# Shaping a nanobody against the bacterial pyrimidine 5'-nucleotidase YjjG

Target sequence: MKTYRAILFDLFDTVVDFHAERLPQVRIGEQTLFSTSGVVYDVLREYAPHIAFDAFYDAFRESWRQIEARRKAELREYPSPVRFRRLLELLQLEALPEDVVERLVRAHMETWARGADLPEENRRLLVRARERFRLGLVSNFDHPPTARRILRDFGIHDLFETIVISAEVPWRKPHREIFFRALAPLGVSPREVLFVGDTFEADILGAKSIGMDAAWLNRRGEEVPDDGVDPDYVISRLDELAVVLGL

Starting nanobody: DVQLVESGGGLVQAGGSLRLSCAASGFTLSSARMYWGRQAPGKGREWVSGITGSDGTTAYASSVKGRFTISRDNAKNTLYLQMNNLKPEDTALYYCAKLENDGSSEQLDDYELYWGQGTQVTVSS

Computed backbone of the complex, before any changes:
Amino acid sequence: MKTYRAILFDLFDTVVDFHAERLPQVRIGEQTLFSTSGVVYDVLREYAPHIAFDAFYDAFRESWRQIEARRKAELREYPSPVRFRRLLELLQLEALPEDVVERLVRAHMETWARGADLPEENRRLLVRARERFRLGLVSNFDHPPTARRILRDFGIHDLFETIVISAEVPWRKPHREIFFRALAPLGVSPREVLFVGDTFEADILGAKSIGMDAAWLNRRGEEVPDDGVDPDYVISRLDELAVVLGL
Amino acid sequence: DVQLVESGGGLVQAGGSLRLSCAASGFTLSSARMYWGRQAPGKGREWVSGITGSDGTTAYASSVKGRFTISRDNAKNTLYLQMNNLKPEDTALYYCAKLENDGSSEQLDDYELYWGQGTQVTVSS
């Protein structure tokens, strides 16, 4: 078993789970969705009551789609206000002041955060790991205050010596810069680090590309992608790291 | 192609039980977040119950908690909803659903569902 000095974790769907069914339901035609859009729309209506929900929802989806396409093409994070400014542009409401954008972001993020859950076994694993390893987080996420609030609300913020969120970098996994941003405060080389994450391209390929070992949290039992890179470990639950790390 | 085919609906007296089935194809059931929803006459579709991928965590709407049980058989690629102590207000077209976009992005702000065709449950008073 290889000995590490530090363990870096992905955040969402690795440490903290997301339960979409905890979001409000929104009806679009015959479809029902779990979505923040209804809550965001209620805020927007205070400033633009003439916008029908259908027109709002189309722009809500299109603004996300456009920003996500840029994230993927550039490996660059765009903070949540950028997406909501784009929403207002698509609705021809770009003249509304920035504090409206901030209200939309807050409504969205407070609602989205309702889906977050910390499994108790994950908390226990992190507490045990902290006794022997330096811990860090590396998250692709567009609103750092929400990520940090979630960590504080679950009482795990202080377990992590470094917390790197892509919107502050602004590069996102698998871009090498976000990983080195996490490594620098720890004073360790990549070869001394295990990266743990659920997303093969962002987490596993990203970590391996700079010389870290990688544990793939394969919660869905998927086959290892055939791209010539193997994770050093495959686990199905985070608490299985206790075996990997000799805890 | 993803397909979801519900069955097991029917007419039942209040207080009775039914077990719904949802046969899934085109994907591995255990790798997906799966849900049951229902649509009563004149109303929108509402969420009833959900089960997460490989860890199998379940959740229920407050109106059915304690009465309904979601489960799955991964070998048969089939999702189930056991409905006990049925009430007339449970009358609805019941659908199973697969979470689209699951695992493709960490920052979704709405979560689209692929829905089956539904199976009718009618609870007589």

The site on YjjG mixes hydrophobic residues (Phe18, Leu23, Phe34, Trp64) with acidic ones (Asp13, Glu21, Glu77) and basic ones (Arg83, Arg219, Arg220). All structures and binding outcomes here are computed, and none is measured.

Numbering is sequential along each chain and follows no antibody scheme. Mutations are always in the nanobody, whose binding loops are CDR1, CDR2 and CDR3. Each candidate is compared with the parent, the best design so far.

## Candidate 1

Problem: Would Thr52 to Arg and Gly53 to Phe in CDR2, with Tyr111 to Phe in CDR3, help or hurt the interaction?

Solution: They are predicted to help, and this becomes the parent. The starting design has no reliable placement on the target. Now Arg52 hydrogen-bonds to target His19 and the Phe18 backbone, while Phe53 rests against target Arg219 and Arg220. Phe111 nestles among the target's nonpolar Phe18, Ala20, Leu23 and Phe34, pairing backbones with the last. No single mutation can take the credit.

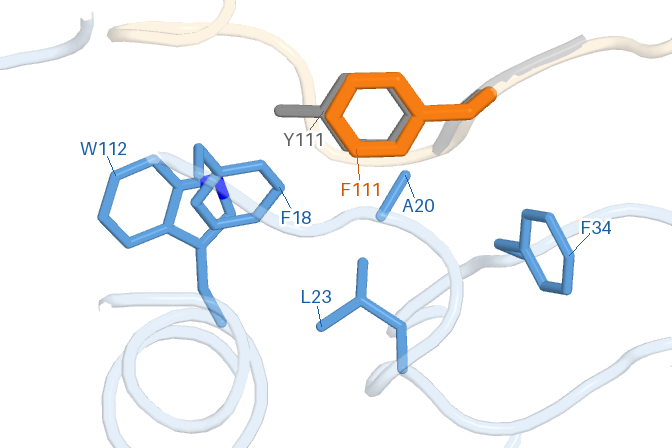
Tyr111 (gray) to Phe (orange), with target Phe18, Ala20, Leu23 and Phe34 in blue. Dashes in these pictures mark polar contacts in a single prediction; the text counts only contacts that most of the models share.

## Candidate 2

Problem: Do Tyr35 to Ile, Arg52 to Gln and Leu108 to Val, one in each loop, leave binding intact?

Solution: No, they severely impair predicted binding. In the parent, Tyr35 hydrogen-bonds to target Glu21 and touches Phe34, Arg52 holds target Phe18 and His19, and Leu108 meets target Trp64. The shorter replacements may not reach these partners, and no convincing complex emerges.

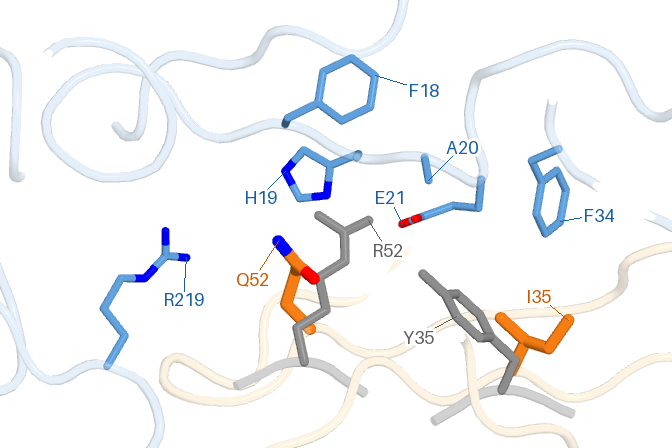
Arg52 to Gln and Tyr35 to Ile, with target Phe18, His19, Glu21 and Phe34.

## Candidate 3

Problem: What does Leu108 to Arg, in CDR3, do to affinity?

Solution: It lowers predicted affinity. Leucine lies against target Trp64, and its backbone hydrogen-bonds to target Trp112. With arginine the placement becomes uncertain, suggesting that this aromatic patch prefers a nonpolar neighbor.

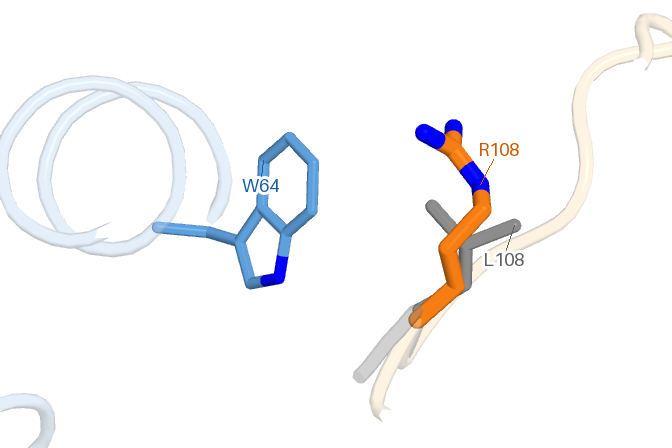
Leu108 to Arg, with target Trp64.

## Candidate 4

Problem: Is it true, as my colleague thinks, that Arg33 to Val in CDR1 weakens binding?

Solution: Yes, predicted binding is weaker. Arg33 forms a salt bridge with target Asp13 and a hydrogen bond to the target's Phe18 backbone. Valine's side chain can supply neither, which may explain why the candidate finds no dependable fit.

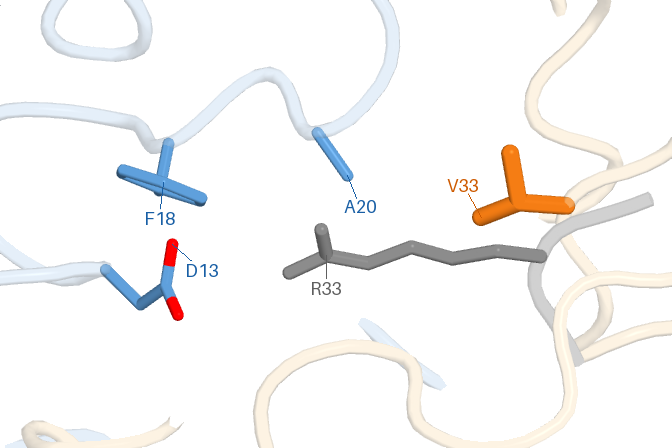
Arg33 to Val, with target Asp13, Phe18 and Ala20.

## Candidate 5

Problem: Would Ser54 to Lys in CDR2 help or hurt?

Solution: It is predicted to hurt badly. Ser54 hydrogen-bonds to the backbone of target Arg219 through both its backbone and its hydroxyl. Lysine leaves the complex unsettled, perhaps because a long, positive side chain is unwelcome beside target Arg219 and Arg220.

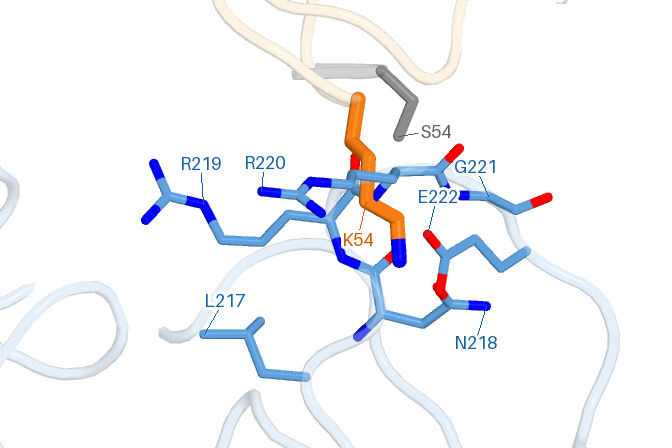
Ser54 to Lys, overlaid on the parent's pose, with target Arg219, Arg220 and Gly221.

## Candidate 6

Problem: Do Ser105 to Val, Gln107 to His and Asp110 to Leu in CDR3 leave binding intact?

Solution: No, modelled binding suffers greatly. The original side chains hydrogen-bond to target Asp13, Glu77 and Tyr57, respectively. The candidate cannot be placed reliably, plausibly because this polar network is disrupted, though the three effects cannot be separated.

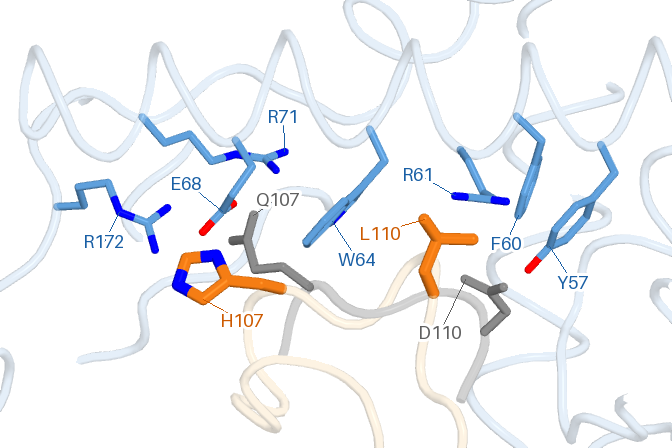
Gln107 to His and Asp110 to Leu, with target Tyr57, Trp64 and Arg71.

## Candidate 7

Problem: What does Phe111 to Arg do to affinity?

Solution: It sharply lowers predicted affinity. The parent's ring sits among target Phe18, Ala20, Leu23 and Phe34. Burying a charge there is probably costly, and no clear binding arrangement remains.

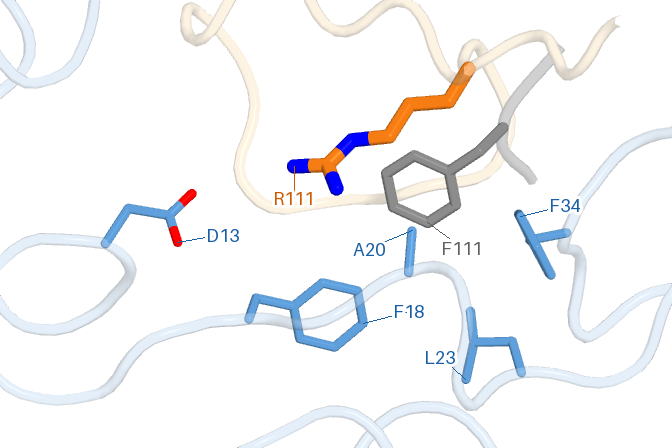
Phe111 to Arg, with target Phe18, Ala20, Leu23 and Phe34.

## Candidate 8

Problem: My colleague expects poorer binding from Ser105 to Lys, Leu108 to Val and Asp109 to Gln in CDR3. Do you agree?

Solution: Yes, predicted binding is far poorer. Asp109 forms a salt bridge with target Arg83 and backbone hydrogen bonds with Thr36, while Ser105 and Leu108 engage target Asp13 and Trp64, respectively. The candidate has no trustworthy placement, and the missing negative charge is only one possible cause.

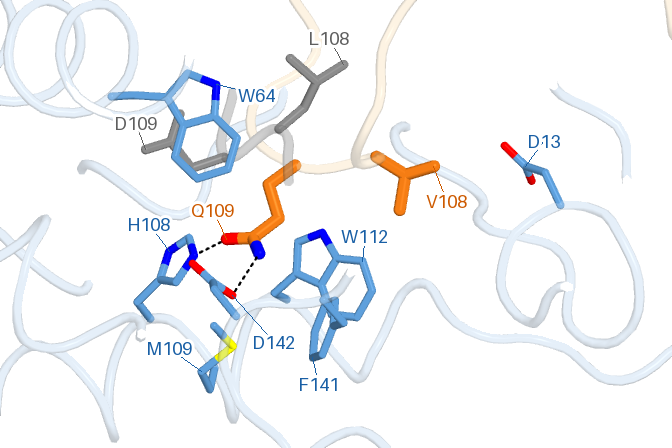
Asp109 to Gln and Leu108 to Val, with target Trp64, His108 and Trp112.

## Candidate 9

Problem: Would Asp55 to Val in CDR2 help or hurt?

Solution: It helps in the prediction and is carried forward. Aspartate only grazes target Arg219, whereas valine settles against target Arg237, perhaps suiting that side chain's nonpolar stem. The backbone of binder Ser31 gains a hydrogen bond to target Arg220, although binder Arg33 also comes near that like charge.

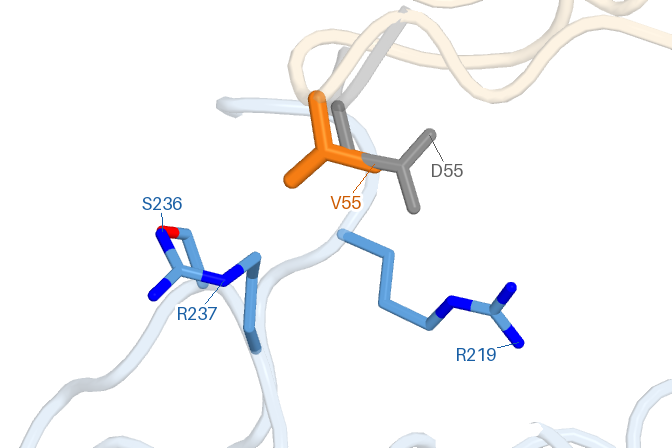
Asp55 to Val, with target Arg219, Ser236 and Arg237.

## Candidate 10

Problem: Do Val55 to Ile, Leu108 to Lys and Phe111 to His leave binding intact?

Solution: No, computed binding is much weaker. The parent's residues touch target Arg237, Trp64 and the Phe34 pocket, respectively, while the candidate lacks a credible fit. Added polarity at binder positions 108 and 111 is a likely cause, given the earlier arginine results.

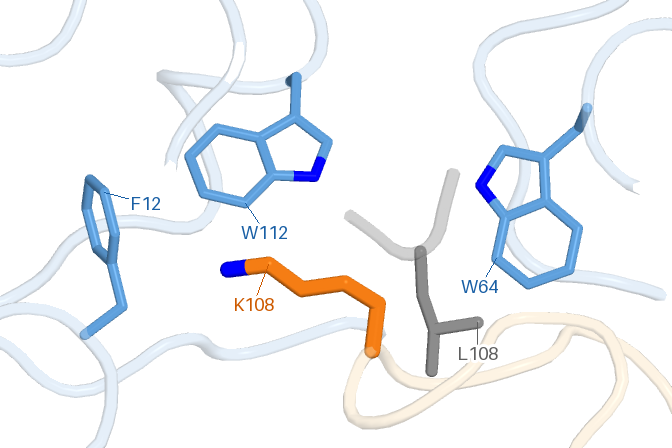
Leu108 to Lys, overlaid on the parent's pose, with target Phe12, Trp64 and Trp112.

## Candidate 11

Problem: What does Phe111 to Arg do to affinity now that the parent carries Val55?

Solution: Predicted affinity again falls steeply. Phe111 still occupies the target's hydrophobic pocket in this parent, and arginine again leaves the placement uncertain. The gain in CDR2 apparently cannot compensate.

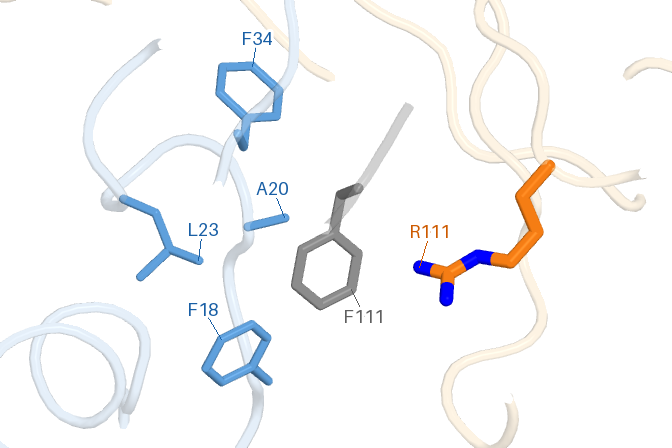
Phe111 to Arg, overlaid on the parent's pose, with target Phe18, Leu23 and Phe34.

## Candidate 12

Problem: Does Glu106 to Arg in CDR3 weaken binding, as my colleague thinks?

Solution: Yes, predicted binding is far weaker. Glu106 touches target Phe12 and Phe141 but lies near negatively charged Asp10, so reversing its charge might seem favorable. Yet no convincing complex forms. Arginine may be too bulky, but the contacts do not settle the reason.

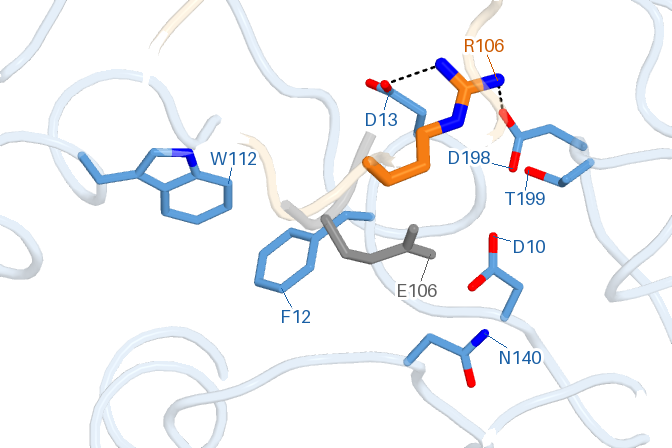
Glu106 to Arg, with target Asp10, Phe12 and Asp13.

## Candidate 13

Problem: Would Arg52 to Phe in CDR2 help or hurt?

Solution: It is predicted to help greatly, and this becomes the parent. Arg52 bonds to target Asp13 and the Phe18 backbone, but sits near positive Arg219. Phenylalanine instead lies against target His19 and Glu21. Binder Arg33 is no longer close to target Arg220, and the backbone of framework Arg45 gains a hydrogen bond to target Gln25. Better packing and less repulsion seem to outweigh the lost salt bridge.

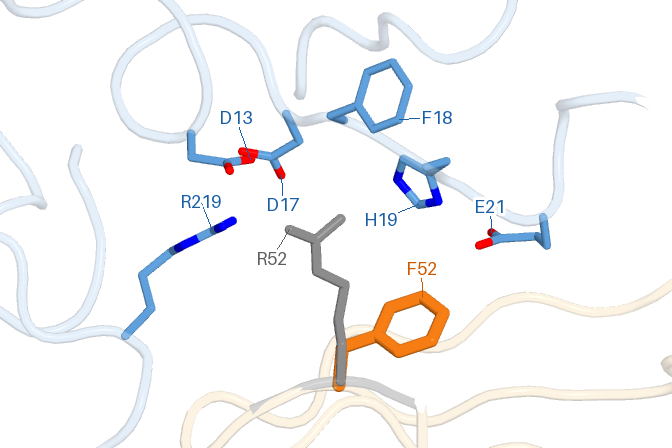
Arg52 to Phe, with target Asp13, His19, Glu21 and Arg219.

## Candidate 14

Problem: Does Phe111 to Met leave binding intact?

Solution: No, it strongly impairs modelled binding. Methionine keeps contact with target Phe18 and Ala20 and the backbone bond to Phe34, but loses packing against Leu23 and Phe34. Binder Gln107 also lets go of target Trp64, Arg71 and Glu77. The pocket appears to need the ring's shape as well as its hydrophobicity.

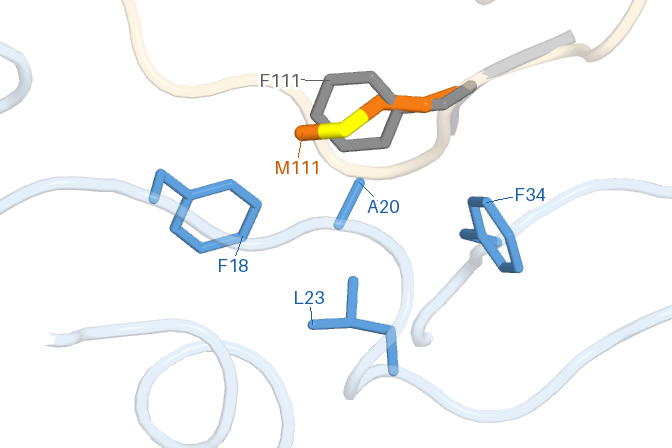
Phe111 to Met, with target Phe18, Ala20, Leu23 and Phe34.

## Candidate 15

Problem: What does Ser54 to Gly do to affinity?

Solution: Predicted affinity is about unchanged, so the parent stays. Glycine loses the hydroxyl's bonds to target Arg219 and Gly221 but keeps the backbone pairing with Arg219. Together with the lysine result, this suggests that small size matters more than the hydroxyl.

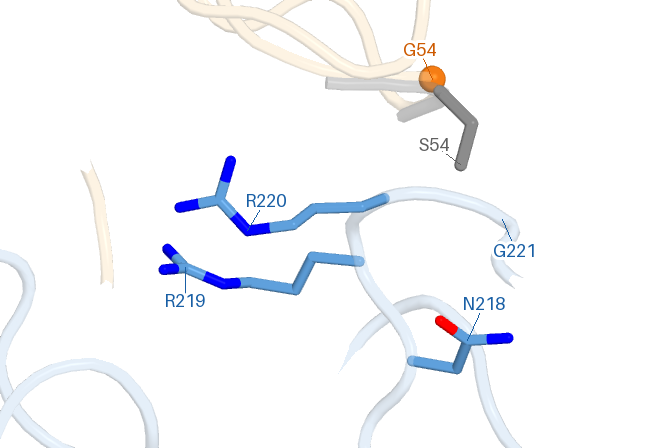
Ser54 to Gly, with target Arg219, Arg220 and Gly221.

## Candidate 16

Problem: My colleague expects poorer binding from Asp102 to Leu, Gln107 to Glu and Asp110 to His in CDR3. What is your opinion?

Solution: The prediction agrees, by a wide margin. Leu102 trades a salt bridge with target Arg220 for contact with Arg61. His110 trades hydrogen bonds to target Ser35 and Tyr57 for contact with Arg61 and Trp64. Glu107 gains a salt bridge with target Arg172 but sits near acidic Glu68 and Glu77, the latter formerly its hydrogen-bond partner. Lost bonds and repulsion may both contribute.

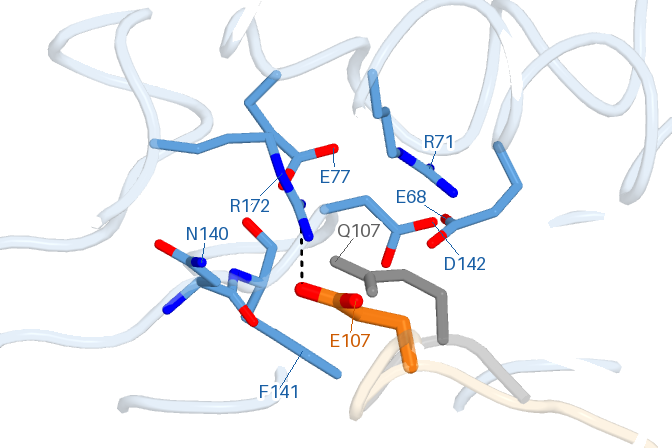
Gln107 to Glu, with target Glu68, Glu77 and Arg172.

## Candidate 17

Problem: Would Arg33 to Tyr in CDR1 help or hurt?

Solution: It is predicted to hurt severely, leaving no reliable placement. Although Arg33 lies near positive target Arg219, it bonds to Asp13 and the Phe18 backbone. The losses with both valine and tyrosine suggest that its charge and reach matter.

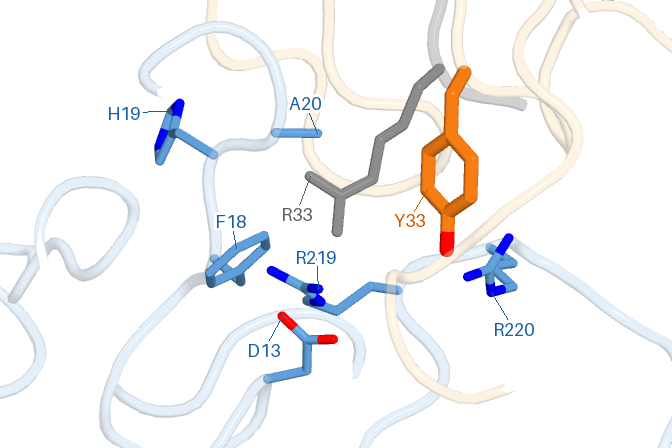
Arg33 to Tyr, overlaid on the parent's pose, with target Asp13, Phe18 and Arg219.

## What this target wants from a binder

The best design is candidate 13, predicted to bind far better than the start. It carries Thr52 to Phe, Gly53 to Phe, Asp55 to Val and Tyr111 to Phe.

Final sequence: DVQLVESGGGLVQAGGSLRLSCAASGFTLSSARMYWGRQAPGKGREWVSGIFFSVGTTAYASSVKGRFTISRDNAKNTLYLQMNNLKPEDTALYYCAKLENDGSSEQLDDFELYWGQGTQVTVSS

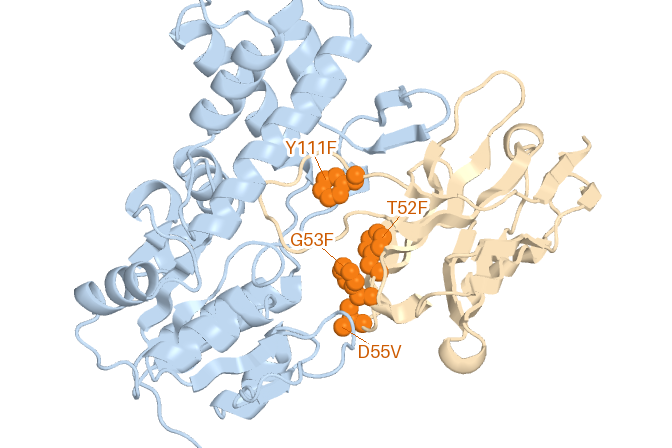
The final complex, with the target pale blue, the nanobody pale orange and side chains that differ from the start as orange spheres.

The predictions favor a binder with Phe111 in the pocket formed by target Phe18, Ala20, Leu23 and Phe34, Leu108 against target Trp64, and Arg33 paired with target Asp13. In CDR2 they favor phenylalanine at 52, a small residue at 54 and valine at 55, while Phe53 is never tested alone. They also favor keeping binder Glu106 and, on the evidence of combined mutations only, the polar contacts of Tyr35, Asp102, Gln107, Asp109 and Asp110.

The changes to avoid, by the same predictions, are positive charges at binder positions 54, 106, 108 and 111, loss of the charge at 33, and replacement of the ring at 111 with a flexible chain.